# Nanobody design against a Chloroflexota 4-fold beta flower domain-containing protein

Target sequence: MNTRGIYDRDGEVFGYVAGNQVFTLEGVLTGVIRDRVIYDLENERRWQIDGDALVNIRGEVEGYLGAPVSRDEW

Starting nanobody, numbered sequentially along the chain: QVQLVESGGGLVQPGGSLRLSCAASGFTSSSYSMGWYRQAPGKQRELVARFFAGGFTYYADSVKGRFTISGDNAKNTVYLQMNSLKPEDTAVYYCNARRTLDIFSRETYDYWGQGTQVTVSS

Co-folded model of the target and the binder:
Amino acid sequence: MNTRGIYDRDGEVFGYVAGNQVFTLEGVLTGVIRDRVIYDLENERRWQIDGDALVNIRGEVEGYLGAPVSRDEW
Amino acid sequence: QVQLVESGGGLVQPGGSLRLSCAASGFTSSSYSMGWYRQAPGKQRELVARFFAGGFTYYADSVKGRFTISGDNAKNTVYLQMNSLKPEDTAVYYCNARRTLDIFSRETYDYWGQGTQVTVSS
């Protein structure tokens, strides 16, 4: 599975993407990706993916997609 | 009411190891993301490691390869194994539990422990 963290400008992770779905860190589905646009669950456009940047509807960068992450196993 | 209790801090020589524990109570287990932060005197608190749902983890570059975060659902506890400790790791370590209210506006509730001191010196 391609899972990518969502990071703020300070490098702090605050969500993740798995497949075409966006999740909170606690694993709650909160958005869907279609054609490089992230919609919330009410189907409203929230962010556009521009390279690794996540850009809101006002043109401001809200965060960045990181490299795919691996699971840590015990 | 969410409560977080850290333990496992102490004084250790460079190259040594410590294992921090954070026991959480007062919440449903799947409702929060858990992580470790640290704050050295005169510095801002920084994220050290955070546990994602699904078993994924994040580590700050300064601790990658030396620190490991893990969890035990049966004990409602998260751990930080700290190996190859350096004087730069000296700080108060805080456990954090975060509930995301809105990812798009970055609205969250955060709960913090009281902190446990880690001191690395000769």

All structures and effects on binding here were computed, with each verdict reflecting how a predicted interface was rated rather than a measurement.

Step 1. Against the target, the p.Ser33Asp/p.Phe56Trp/p.Tyr59Val variant was predicted to perform far worse than the starting template. In the template, CDR1 Ser33 touched target Leu25, CDR2 Phe56 lay against target Thr3, Val69 and Arg71, and Tyr59 grazed target Asp72. The variant could not be placed reliably. A charge beside a leucine or an oversized ring may have interfered, but the causes could not be separated.

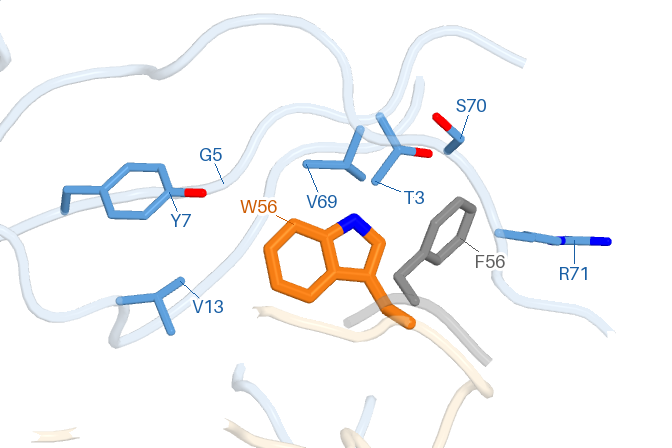
p.Phe56Trp, laid onto the template's pose near target Thr3, Val69 and Arg71, with the old side chain gray, the new one orange and target residues blue. Here and below, any dashes link polar atoms that lie close in one sampled model; the text counts only contacts that most of the models share.

Step 2. The predicted effect of p.Tyr58His/p.Arg99Lys on binding was positive, and the variant became the template. In CDR2, His58 kept the tyrosine's packing against target Tyr7 and Val13 and added a hydrogen bond to the target Gly11 backbone. CDR3 position 99 only brushed target Glu26 with either side chain. The smaller polar ring was the likelier contributor, though it was not tested alone.

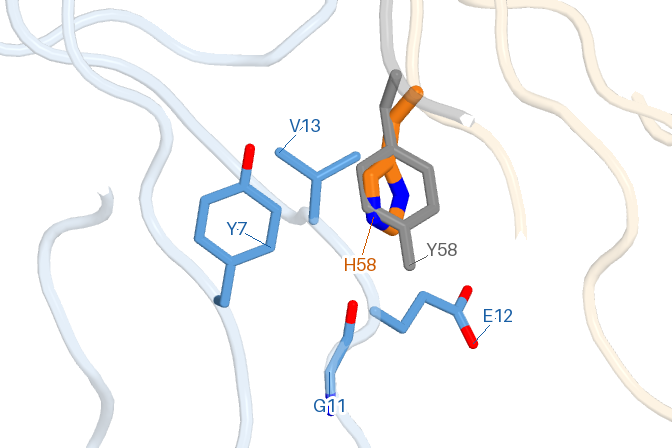
p.Tyr58His with target Tyr7, Gly11 and Val13.

Step 3. Modelled engagement of the target by the p.Phe52Met/p.Arg98Lys/p.Thr100Ile variant waned sharply, and the template stayed. CDR2 Met52 retained target Tyr16 and Leu25 but lost Val13. In CDR3, Lys98 gave up the salt bridge to target Glu12 and rested on target Leu25. Ile100 also reached that leucine but could not make the threonine's side-chain hydrogen bond to target Glu26. Framework Leu47 lost target Glu12 too. The losses may have mattered only in combination.

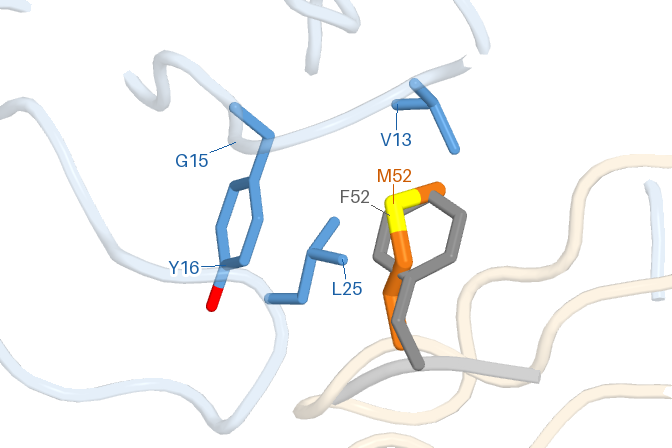
p.Phe52Met with target Val13, Tyr16 and Leu25.

Step 4. The p.Ser31Thr/p.Phe52Met/p.Phe56Leu variant was predicted to perform better than the template and replaced it. CDR1 Thr31 packed against target Glu26, which the serine had scarcely reached. Met52 held target Val13 and Leu25 but left Tyr16, while Leu56 kept target Thr3 and exchanged Val69, Ser70 and Arg71 for Tyr16. Two flexible aliphatic side chains may have shared this surface more comfortably than two rings.

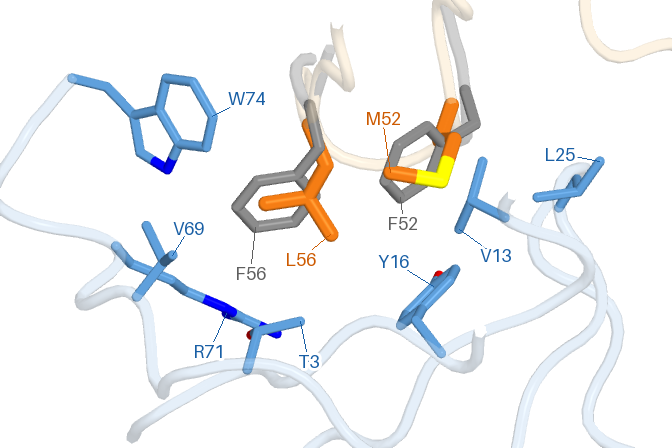
p.Phe56Leu and p.Phe52Met with target Thr3, Val13, Tyr16 and Leu25.

Step 5. The computed effect of p.Ser33Phe/p.Met52Trp on binding was strongly negative, so neither mutation was kept. Ser33 had touched target Leu25 and Glu26, and Met52 target Val13 and Leu25. No dependable binding geometry emerged for the variant. Both mutations put large rings beside the same target leucine, which suggested crowding.

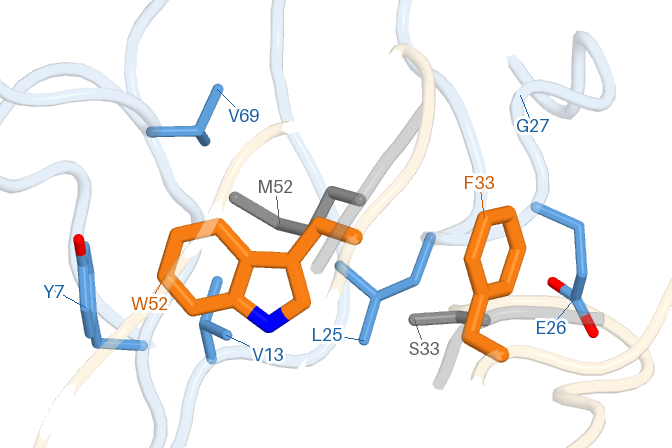
p.Met52Trp and p.Ser33Phe with target Val13, Leu25 and Glu26.

Step 6. Predicted engagement by the p.His58Leu/p.Arg106Leu variant weakened, and the template stood. Leu58 kept target Tyr7 and Val13 and reached Val69, but lacked the histidine's hydrogen bond, made in this template to target Tyr7. CDR3 Leu106 stayed on target Phe14 and added Trp47, while losing the salt bridge to target Asp8. The extra hydrophobic packing apparently did not make up for the combined polar losses.

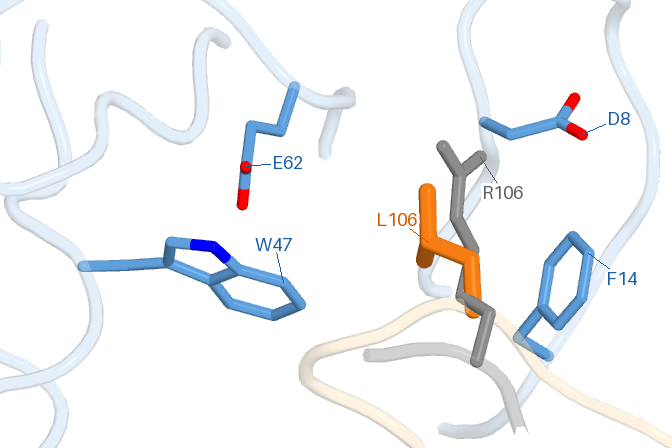
p.Arg106Leu with target Asp8, Phe14 and Trp47.

Step 7. Against the target, the p.Arg50Lys/p.Ile103Thr variant was predicted to fare far worse than the template and was dropped. CDR2 Lys50 still touched target Val13 and Leu25, and CDR3 Thr103 still touched target Phe14 and Thr30, so the contacts explained little. A smaller, more polar residue may have covered the target phenylalanine poorly, or lysine may have fitted less well than arginine.

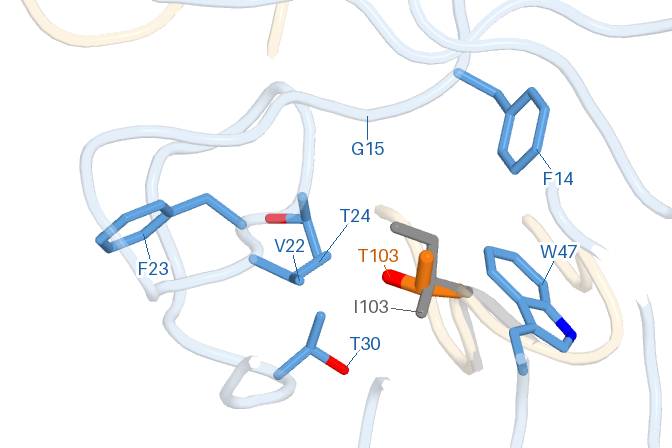
p.Ile103Thr with target Phe14 and Thr30.

Step 8. The modelled effect of p.Gly55Leu/p.Arg106Tyr on binding was negative, leaving the template in place. CDR2 Leu55 packed against target Trp74, which the glycine had only skimmed. Tyr106 kept target Phe14 and traded the Asp8 salt bridge for hydrogen bonds to the side chain and backbone of target Glu62. Binder Arg50 and Ala53 lost contact with target Val13 and Glu26, respectively, hinting that a bulky residue at 55 had shifted CDR2.

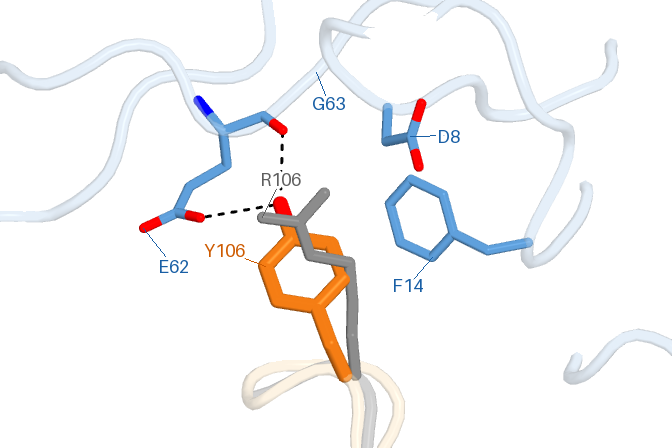
p.Arg106Tyr with target Asp8, Phe14 and Glu62.

Step 9. Engagement by the p.Leu56Ile/p.Phe104Asn variant was predicted to fall steeply, and the template was retained. Ile56 touched target Thr3 and Tyr16 just as the leucine had. CDR3 Phe104 had covered target Ile38, Asp40, Arg46 and Trp47, whereas Asn104 reached only target Arg46, with which it formed a hydrogen bond. Losing the broad aromatic face was a plausible cause, although the isoleucine could also have contributed.

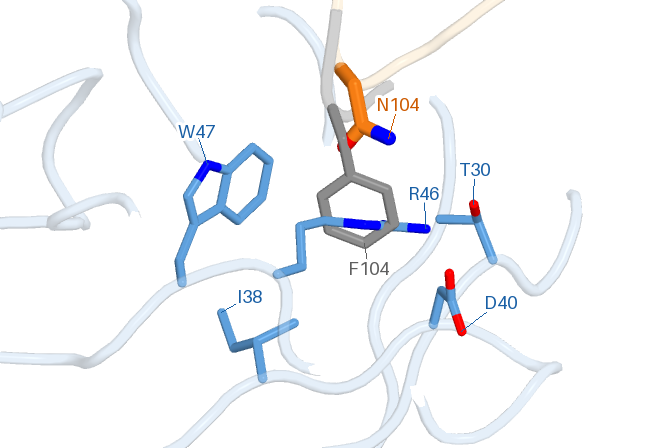
p.Phe104Asn with target Ile38, Asp40, Arg46 and Trp47.

Step 10. The p.Arg50Ser/p.Leu56Ile variant was predicted to perform far worse than the template and was discarded. The long arginine had lain against target Val13 and Leu25, but Ser50 hardly reached the valine. Ile56 kept target Thr3 and moved from Tyr16 to Val69. Shortening position 50 probably left a gap, though p.Leu56Ile was shared with step 9 and its branching near the backbone may have hurt both variants.

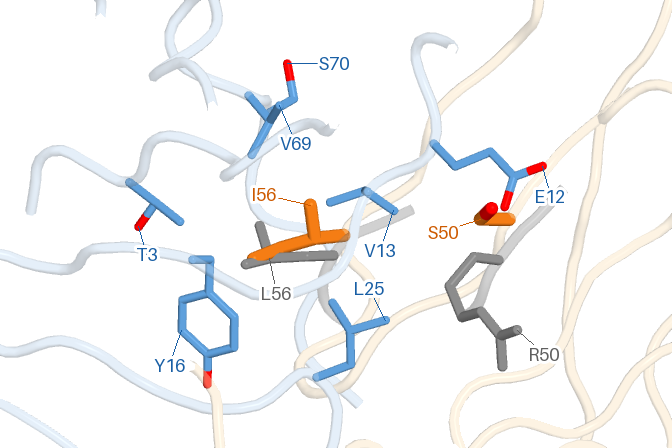
p.Leu56Ile and p.Arg50Ser with target Thr3, Val13, Tyr16, Leu25 and Val69.

Step 11. The predicted effect of p.Ser33Gly/p.Arg50His/p.Phe104Trp on binding was strongly negative, and none of the mutations was carried forward. Gly33 lost target Leu25 and barely met Glu26, while His50 preserved the arginine's contacts with target Val13 and Leu25. Trp104 kept all of the phenylalanine's partners and added target Thr30 and Gly31. Suspicion therefore fell on positions 33 and 50, where earlier replacements had also accompanied large drops.

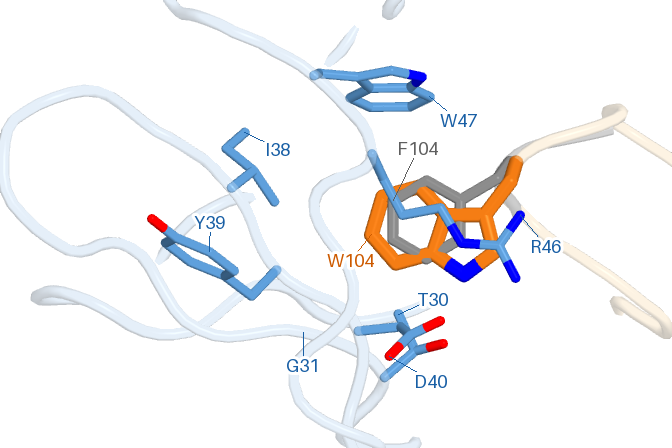
p.Phe104Trp with target Thr30, Gly31, Ile38, Arg46 and Trp47.

Step 12. Computed engagement by the p.Arg98Trp/p.Arg106Leu variant dropped sharply, so the template stayed. The arginines had formed salt bridges with target Glu12 and Asp8, respectively, and the variant had no reliable placement. Leu106 had still allowed a defined complex in step 6, which pointed to the bulk of Trp98 or to the removal of both charges together.

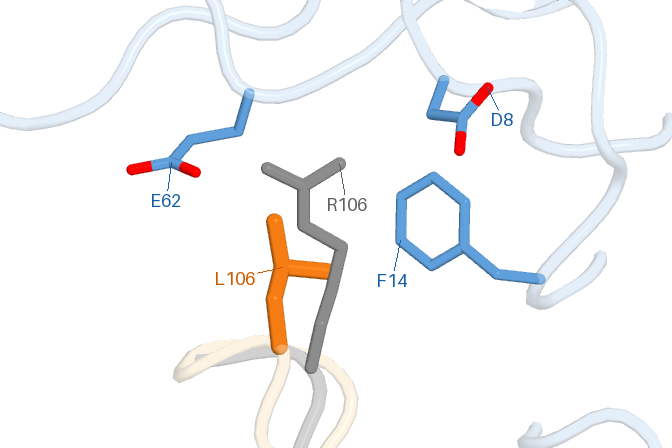
p.Arg106Leu with target Asp8, Phe14 and Glu62.

Step 13. Against the target, the p.Thr31Met/p.Gly55Ser/p.Arg98Lys variant was predicted to perform on par with the template and was not adopted. Met31 loosened the contact with target Glu26, and Ser55 grazed target Arg71 instead of Trp74. Lys98 again exchanged the target Glu12 salt bridge for packing on target Leu25. That bridge thus seemed dispensable here, making it an unlikely sole cause of the drop in step 3.

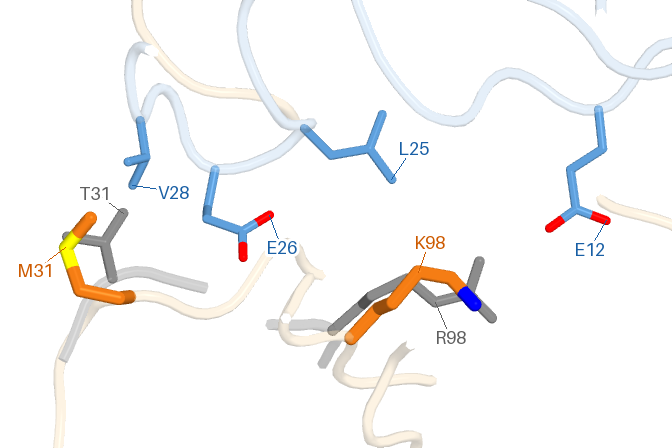
p.Arg98Lys and p.Thr31Met with target Glu12, Leu25 and Glu26.

Step 14. The modelled effect of p.Ser29Ile/p.Ile103Leu on binding was positive, and this variant became the template. CDR1 Ile29 lightly touched target Trp74, where the serine had made no consistent contact. Leu103 kept target Phe14 and Thr30 and extended to Trp47, perhaps because leucine branches farther from the backbone. In CDR2, Phe51 also met target Trp74, and Gly55 and Thr57 gained backbone hydrogen bonds to target Asp72 and Ser70, respectively. Either mutation could have driven the gain.

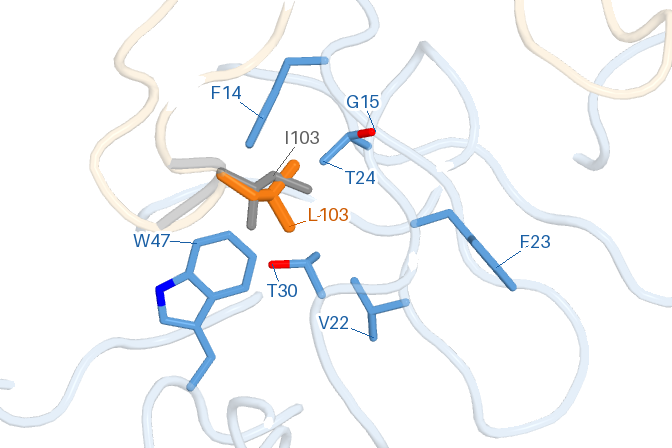
p.Ile103Leu with target Phe14, Thr30 and Trp47.

Step 15. Predicted engagement by the p.Thr100Ile/p.Arg106Gly variant persisted essentially unchanged, and the template was kept. Ile100 retained target Thr24 and its backbone hydrogen bond to target Glu26, replacing the side-chain bond with packing on target Leu25. Gly106 gave up all the arginine's contacts, which in this template were with target Phe14 and Glu62, including a salt bridge to the latter. Arg106 therefore appeared nonessential, unless the added packing had offset its loss.

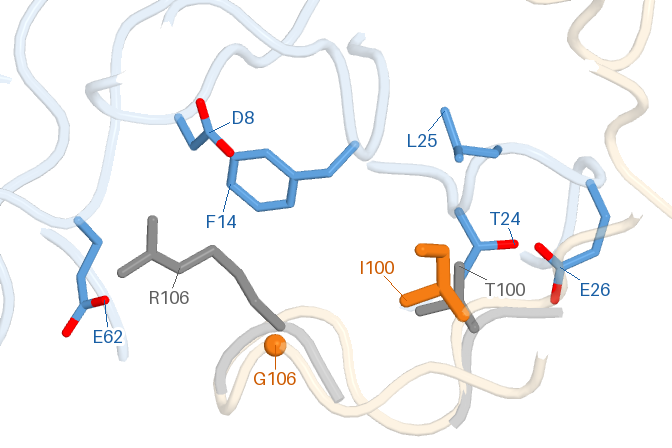
p.Thr100Ile and p.Arg106Gly with target Phe14, Thr24, Leu25, Glu26 and Glu62.

Step 16. The p.Thr57Tyr/p.Phe104Trp variant was predicted to perform about as well as the template and did not replace it. Tyr57 kept the backbone bond to target Ser70 and still lay against target Asp72, but lost the hydrogen bond to that aspartate. Trp104 again extended to target Thr30 and Gly31. The larger ring appeared tolerated, supporting the suspicion of positions 33 and 50 in step 11.

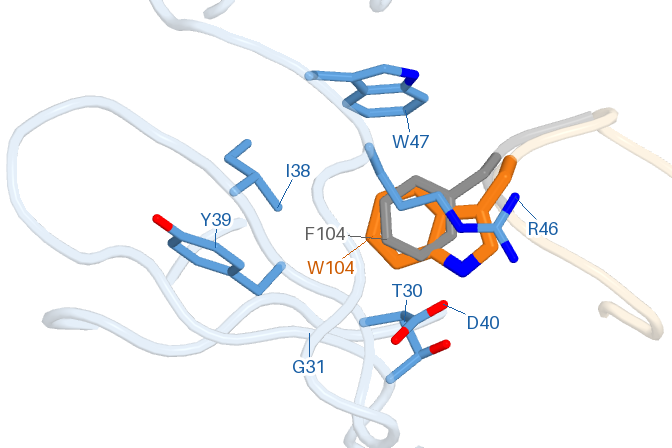
p.Phe104Trp with target Thr30, Gly31, Ile38, Arg46 and Trp47.

Step 17. The computed effect of p.Tyr59Val/p.Arg106His on binding was neutral, and the template stood. Val59 lost the tyrosine's hydrogen bond to target Asp72. His106 kept target Phe14 and the bond to the target Glu62 backbone, with a hydrogen bond in place of the salt bridge. Tolerance of Val59 here suggested that the trouble in step 1 had come from Asp33 or Trp56.

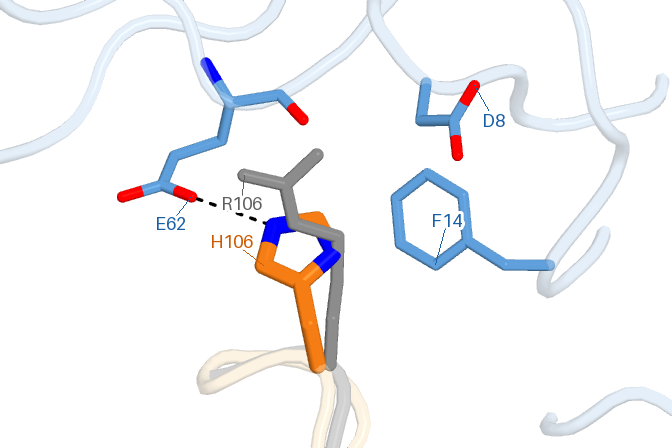
p.Arg106His with target Phe14 and Glu62.

The best design overall came from step 14 and carried p.Ser29Ile/p.Ser31Thr/p.Phe52Met/p.Phe56Leu/p.Tyr58His/p.Arg99Lys/p.Ile103Leu. It was predicted to bind far better than the starting nanobody, with a confidently modelled interface.

Final sequence: QVQLVESGGGLVQPGGSLRLSCAASGFTISTYSMGWYRQAPGKQRELVARFMAGGLTHYADSVKGRFTISGDNAKNTVYLQMNSLKPEDTAVYYCNARKTLDLFSRETYDYWGQGTQVTVSS

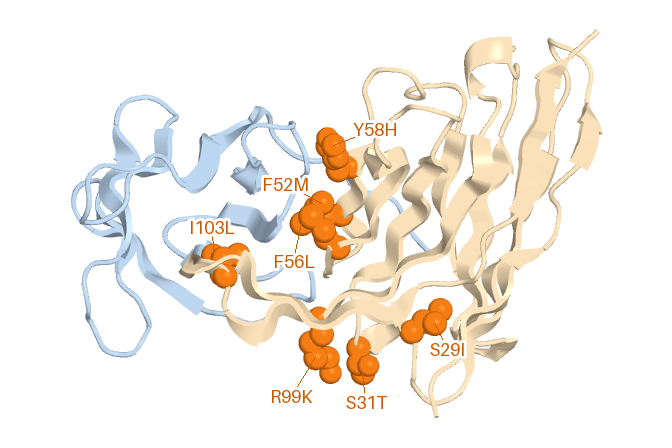
The whole final complex, with the target pale blue, the binder pale orange and side chains that differ from the start as orange spheres.

The predictions favored two main areas of packing, although every mutation was tested in combination. Around target Val13, Tyr16 and Leu25, they favored binder Ser33 and Arg50 with the medium-sized hydrophobic residues Met52 and Leu56, and a polar ring, His58, beside target Tyr7. In CDR3, they favored Leu103 against target Phe14, Thr30 and Trp47, and an aromatic residue at 104 across target Ile38, Arg46 and Trp47. CDR2 backbone hydrogen bonds to target Leu25, Ser70 and Asp72 and framework Tyr37 against target Glu12 supported this arrangement.

The predictions allowed some latitude at binder positions 57, 59, 100 and 106, and accepted lysine at 98 in one setting. They disfavored variants that replaced Ser33 or Arg50, put tryptophan at 52, 56 or 98, carried Leu55, Ile56 or Leu58, or placed small polar residues at 103 or 104.